Interviewer: A lone tyrosine sits on a strand at our site on the target, a Novel toxin 15 domain-containing protein from Streptococcus. The binder is an 86-residue minibinder.

Target sequence: MQFNRNAKHDADEFSRQLKNQQDGMNKLTVEDYVKNRGDYLANGRSSAGNAAQQAARDNAYNNKVSELLSNETVDSLEEAERQAKNWLDTQAALHDPDQVAGGFMNNVTGVGDAGVNSSIGSQWKTRIGAVDEVVDEIVRTTPYDNLSKIYLDVKLVP

Starting design: MKSLREIKEEQLARARELFARFEGEEGRSEAFRERARAFVERARELFMEGLDTFVFIRPGPGVDEAEYVKNELKRIIKQLERDLAR

Predicted starting complex, target first:
């Protein structure tokens, strides 16, 4: 499944986020996908995972402060904290995969470039129908108790 | 050199052949089941990077492998039929 990088976005960051969503998607059972995809269609994106998102942001902030101090690019804790906060404002909490693609609302694995994250999320809208179609057929043809024993297997190509 | 469309046509013909034989008495043969499994794994590797809409599944523990292979052949056929109709 091909995703298109915006030329303004860093290629390594785009590939990193896309691979993380692929890996997260391939941990979903068919049962997980059906439940989470249905919830998204009924209710849209959920903010009920705010605790998981805040934990990821707090960890990213603390790690950034520590990085800035140990690489000696700043002269004070106050400057490290200011730069970490400014950097964090460019970051989004990453769901792996995106909630639009059947991701759990509390499965937040870190932060990443917000522009890249938004671009991938937007591109799911025209691509997720292919996954829905395969999953719908599996649900029609598979005993219910087996849906928790079958996993998605997708390849997301930058 | 074969085009991607020619490769898909060949894979569709092979998948149809294997699926038809899977439903017959030959489908109980271990040698046949191994050939069908190898085809499904090769189709995954061949098409996952080259097919925009090609989606697969993987069996977890406790799933009958013969049933998985047969159902994957059916899905491969359907996805190739859609791709070749475009």
């Amino acid at each position: 499944m091909q995703f298109n990088r915006n030329a303004k976005h860093d290629a390594d960051e785009f590939s990193r986020q896309l691979k993380n969503q692929q890996d997260g998607m391939n941990k979903l059972t068919v049962e997980d996908y059906v439940k989470n995809r249905g919830d998204y269609l009924a209710n849209g994106r959920s903010s009920a995972g705010n605790a998981a998102q805040q934990a990821a942001r707090d960890n990213a902030y603390n790690n950034k402060v520590s990085e800035l101090l140990s690489n000696e690019t700043v002269d004070s804790l106050e400057e490290a904290e200011r730069q970490a906060k400014n950097w964090l404002d460019t970051q989004a909490a990453l769901h792996d995969p995106d909630q639009v693609a059947g991701g759990f609302m509390n499965n937040v694995t870190g932060v990443g470039d917000a522009g890249v994250n938004s671009s991938i999320g937007s591109q799911w809208k025209t691509r997720i129908g292919a996954v829905d179609e395969v999953v719908d057929e599996i649900v029609r043809t598979t005993p219910y108790d087996n849906l928790s024993k079958i996993y998605l297997d997708v390849k997301l190509v930058p | 050199m074969k085009s991607l469309r020619e490769i898909k046509e060949e894979q569709l013909a092979r998948a149809r052949e294997l699926f038809a034989r899977f439903e017959g008495e030959e489908g109980r043969s271990e040698a046949f089941r191994e050939r069908a499994r190898a085809f499904v794994e090769r189709a995954r590797e061949l098409f996952m990077e080259g097919l925009d809409t090609f989606v697969f599944i993987r069996p977890g523990p406790g799933v009958d492998e013969a049933e998985y292979v047969k159902n994957e052949l059916k899905r491969i056929i359907k996805q190739l039929e859609r791709d070749l109709a475009r």

What kind of evidence do we have?

Designer: Every structure and outcome here is a computed prediction, with nothing measured in an assay. The starting design has no reliable placement on the target.

Interviewer: Compare R58Q, in the binder's first strand, with the starting design. Which is predicted to bind more tightly?

Designer: The starting design. Glutamine shortens the side chain and removes a positive charge, but neither version docks convincingly, so no contact explains the loss.

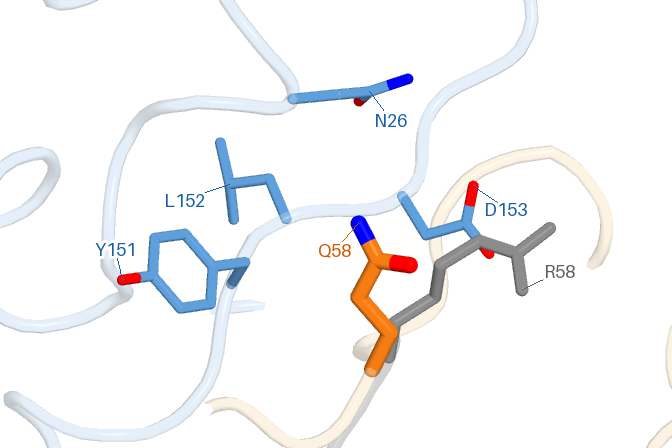
R58Q, with the old side chain gray, the new one orange, and target residues Asn26, Tyr151, Leu152 and Asp153 blue. The close-ups each come from a single predicted structure, whose polar contacts are dashed; a bond that most other predictions lack is treated as absent in the text.

Interviewer: Gain, loss or no change from I57L, next door?

Designer: No real change is predicted. Leucine is an equally large hydrophobic residue with different branching. The placement remains uncertain, and the starting design stays.

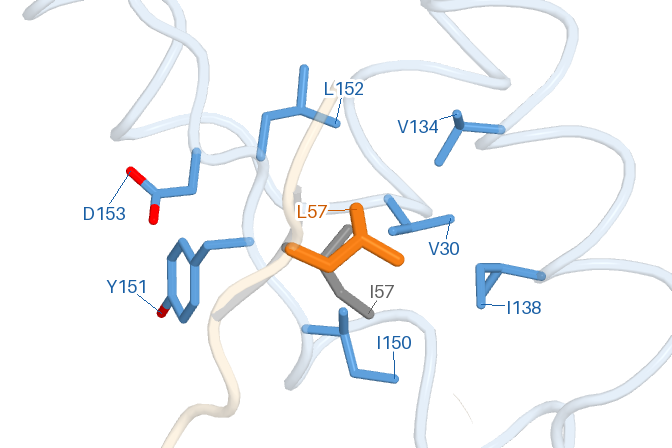
I57L, with target residues including Val134, Ile138 and Ile150.

Interviewer: Is R58L favourable or unfavourable for binding?

Designer: Unfavourable, by prediction. A hydrophobic replacement loses to arginine, as the polar one does, again without a dependable structure to say why.

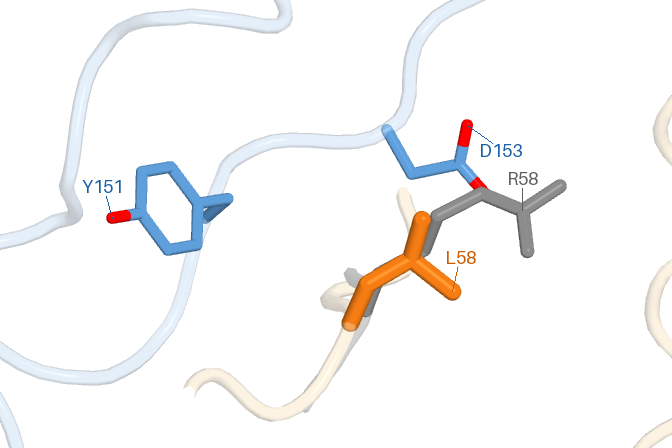
R58L, with target residues Tyr151 and Asp153.

Interviewer: Can I order P59Q, in the same strand, without worrying about losing binding?

Designer: Yes, binding is expected to hold steady. Removing proline's ring frees the backbone, but the binder still finds no clear position, and the change is not kept.

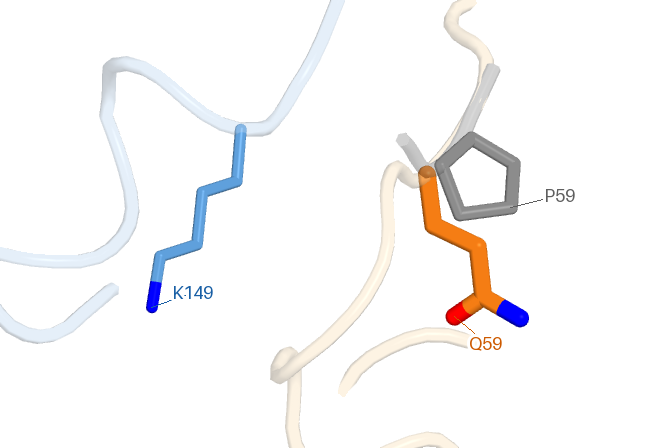
P59Q, with target residue Lys149.

Interviewer: Does pairing F56L in the strand with V63P in a loop undermine the design?

Designer: Yes, predicted binding falls. One change removes an aromatic ring and the other restricts the loop. With no trustworthy contacts, I cannot assign the loss to either.

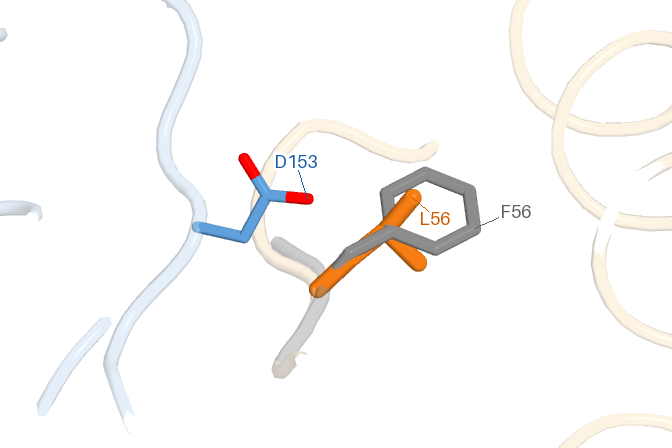
F56L, with target residue Asp153.

Interviewer: Which binds more tightly, the V63A variant or the starting design?

Designer: The V63A variant is predicted to, and it becomes the best design so far. The binder now takes a well-defined position. Its Ala63 only grazes the target's Lys149, so the gain may come from relieving crowding or reshaping the loop, though the contacts do not establish that.

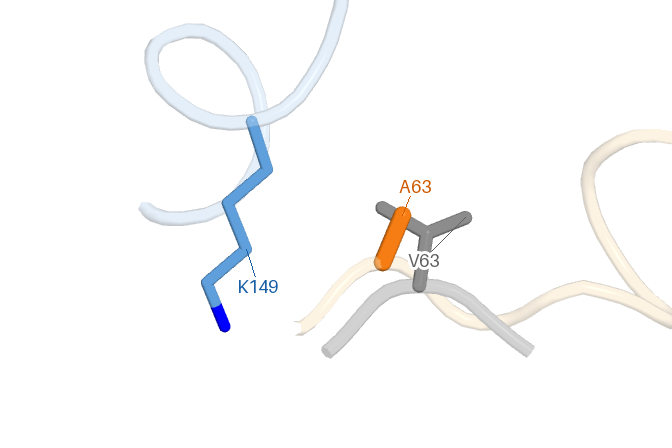
V63A, with target residue Lys149.

Interviewer: With Ala63 carried forward, is F56M a gain, a loss or no change?

Designer: A predicted loss. Both residues make a backbone hydrogen bond with the target's Asp153, so that contact cannot explain it. Perhaps the rigid ring supports the binder's strand better than flexible methionine does.

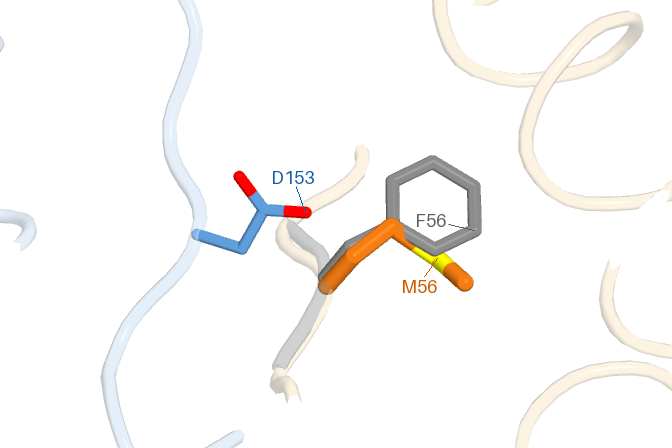
F56M, with target residue Asp153.

Interviewer: Is R58Q favourable or unfavourable on this background?

Designer: Strongly unfavourable in the prediction. The binder's Arg58 pairs backbone to backbone with the target's Tyr151, lies against Tyr151 and Asp153, and hydrogen bonds to the backbone of the target's Asn26. With glutamine, the docking becomes uncertain. Glutamine could offer the same backbone pairing, which suggests that arginine's reach and charge matter.

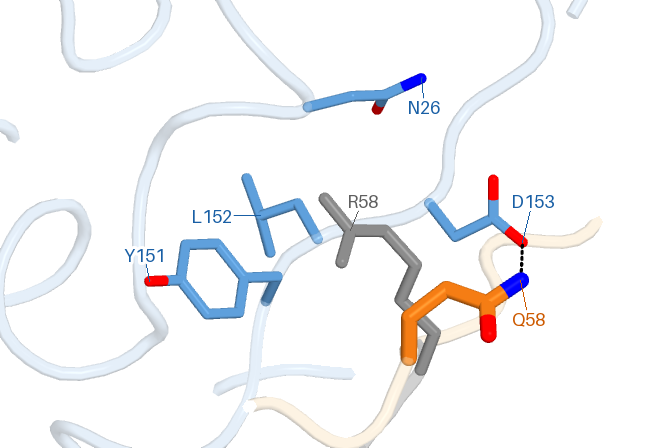
R58Q, with target residues Asn26, Tyr151, Leu152 and Asp153.

Interviewer: Can I order V55K with K78L and expect to keep binding?

Designer: No, predicted binding drops sharply, and the placement is no longer reliable. The binder's loop residue Val55 nestles against the target's Ala130, Val131 and Val134, while Lys78, in its third helix, forms a salt bridge with the target's Glu137. Putting charge into a hydrophobic patch could hurt, as could removing a charge pair. This variant does not separate them.

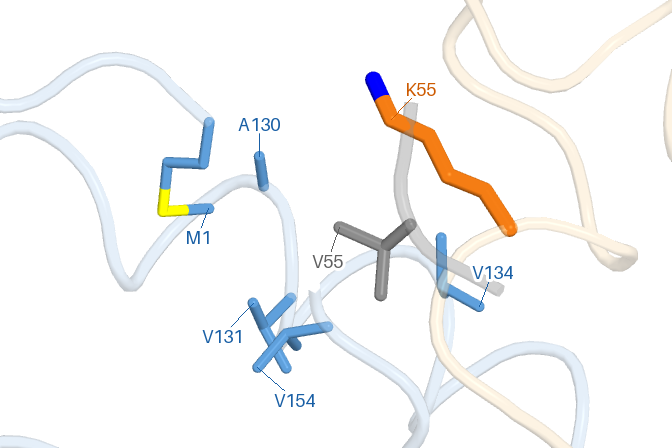
V55K, with target residues including Ala130, Val131 and Val134.

Interviewer: Does M48F with F56Y undermine what the best design so far does well?

Designer: Yes, severely, according to the prediction. Beforehand, the binder's loop residue Met48 rests on the target's Lys155, and its Phe56 pairs with the backbone of the target's Asp153. Afterwards, no arrangement is convincing. Either the bulkier ring at 48 or the added hydroxyl at 56 might fit poorly.

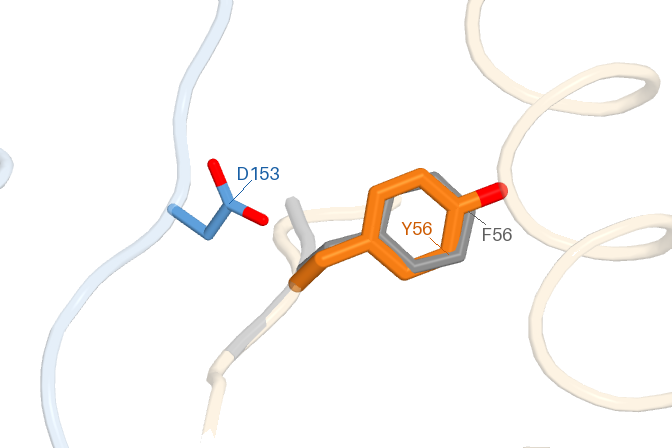
F56Y, with target residue Asp153.

Interviewer: Compare V55L plus F56R with the best design so far. Which binds more tightly?

Designer: The best design so far, as modelled. The variant has no dependable position, leaving the hydrophobic contacts at 55 and the backbone bond at 56 in doubt. Leucine may be too large for valine's place, or arginine may unsettle the strand.

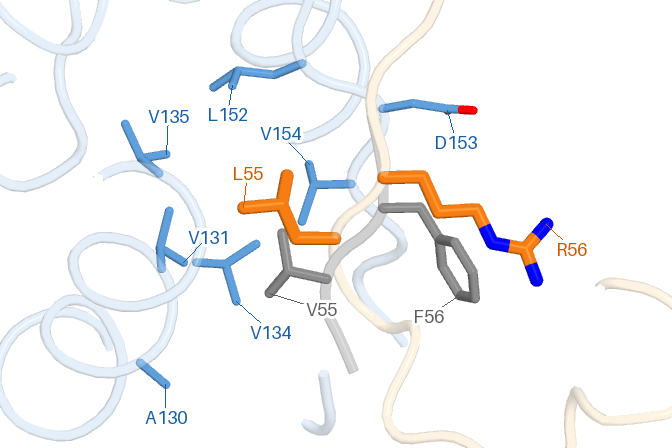
V55L and F56R, with target residues including Val131, Val134, Asp153 and Val154.

Interviewer: Gain, loss or no change from R75A, in the third helix?

Designer: A large predicted gain, and it joins V63A in the best design so far. Both arginine and alanine touch the target's Val134. Elsewhere, the binder's Met48 gains contact with the target's Asp153, its Val55 reaches the target's Val154, and its Glu67 hydrogen bonds to the target's Asn146. I infer that trimming a long, charged side chain beside a hydrophobic surface lets the whole interface settle.

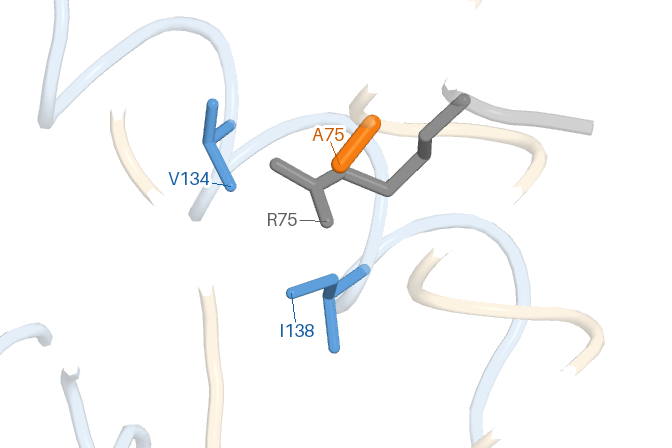
R75A, with target residues Val134 and Ile138.

Interviewer: Is T53A together with K74R favourable or unfavourable?

Designer: Favourable for predicted binding, so both are kept. In a binder loop, Thr53 rests against the target's Met1, which alanine only brushes. In the third helix, Lys74 touches and hydrogen bonds to the target's Thr141, whereas arginine lies against the target's Glu137 and forms a salt bridge with it. The binder's Glu67 also adds packing against the target's Asn146. The charge pair plausibly helps, but neither change is tested alone.

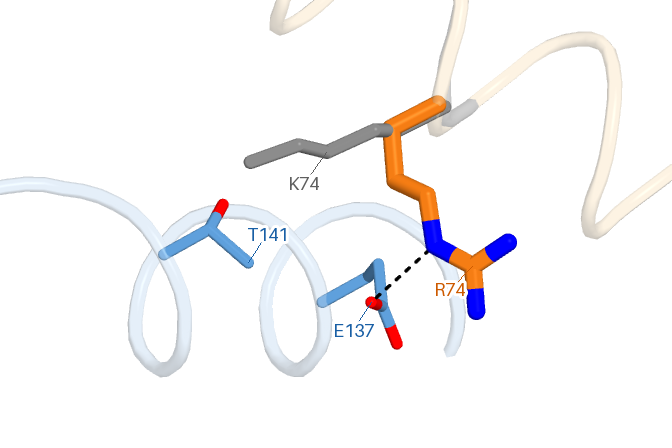
K74R, with target residues Glu137 and Thr141.

Interviewer: Can I order I57A without worrying about binding?

Designer: No, binding is expected to fall steeply. The binder's Ile57 sits against the target's Ile138 and Ile150, bridging a helix and a strand. Alanine is probably too short to fill that hydrophobic space, and the variant loses its defined placement.

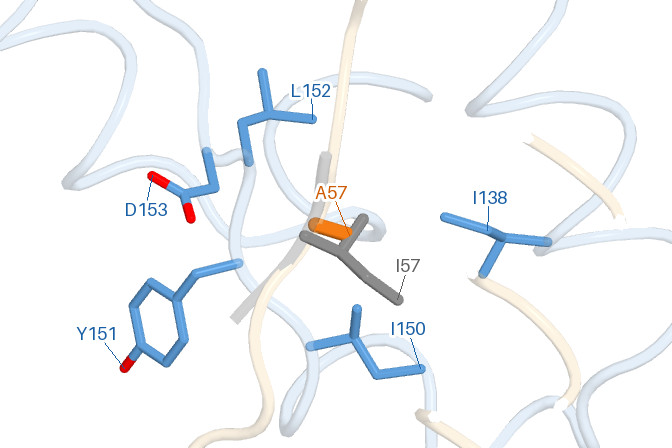
I57A, with target residues including Ile138 and Ile150.

Interviewer: Does I57L with A63Q undermine the best design so far?

Designer: No, it is predicted to build on it, and both changes are kept. The binder's Leu57 retains contact with the target's Ile138 and Ile150, and its Gln63 lies against the target's Lys149, which alanine scarcely reaches. Some contacts go: the binder's Met48 and Val55 leave the target's Val154 and Ala130, respectively, and its Glu67 loses the hydrogen bond to the target's Asn146. Glutamine's extra contact may help, but the earlier neutral result for I57L comes from a design with no settled position, so the credit stays with the pair.

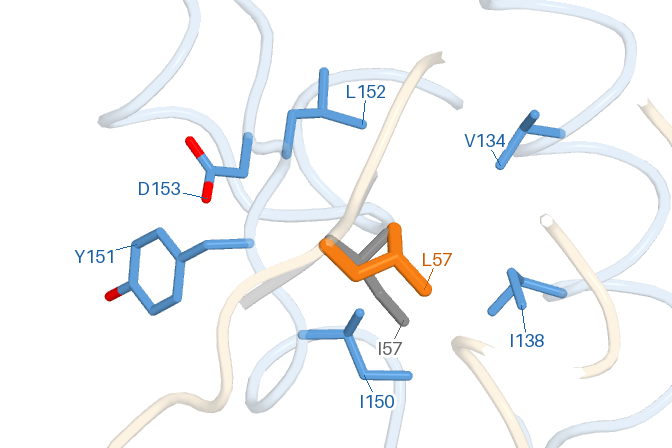
I57L, with target residues including Val134, Ile138 and Ile150.

Interviewer: Which design comes out best overall?

Designer: That variant, which differs from the start by T53A, I57L, V63Q, K74R and R75A. Its predicted binding is far better, and its interface is modelled with confidence.

Final design: MKSLREIKEEQLARARELFARFEGEEGRSEAFRERARAFVERARELFMEGLDAFVFLRPGPGQDEAEYVKNELRAIIKQLERDLAR

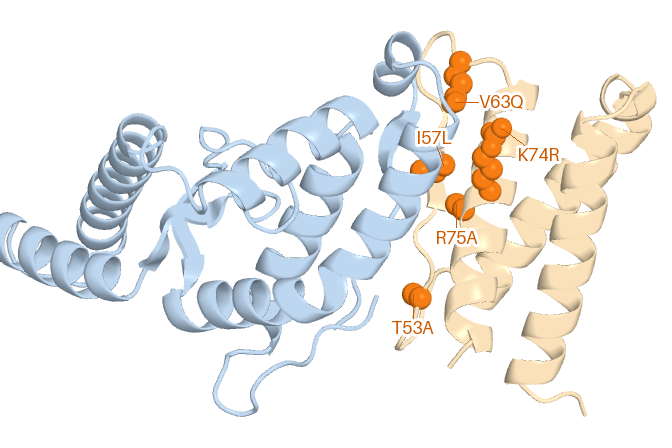
The final complex, with the target pale blue, the binder pale orange, and side chains that differ from the start as orange spheres.

Interviewer: What does this target want from a binder?

Designer: The predictions favour backbone pairing supported by hydrophobic packing. The binder's Phe56, Arg58 and Gly60 bond to the backbones of the target's Asp153, Tyr151 and Lys149. Side chains matter there too: phenylalanine beats methionine at 56, and arginine beats glutamine and leucine at 58. Alongside, the favoured design places valine at 55 against the target's Val131, Val134 and Val154, and a leucine-sized residue at 57 against its Ile138 and Ile150.

On the binder's third helix, the predictions favour small, nonpolar alanine at 75, facing the target's Val134, with long polar side chains nearby. In the final model, the binder's Arg74 hydrogen bonds to the target's Thr141 instead of pairing with Glu137, so that salt bridge looks dispensable. The binder's Arg44 and Arg82 form salt bridges with the target's Asp153 and Glu133, though no variant tests them. At binder position 63, alanine improves on valine, and glutamine does well alongside Leu57.

The clearest things to avoid, by prediction, are shrinking 57 to alanine, giving up arginine at 58, and keeping arginine at 75. Lysine or leucine at 55 and the other replacements at 48, 56 and 78 also deserve caution, although that evidence comes only from paired changes.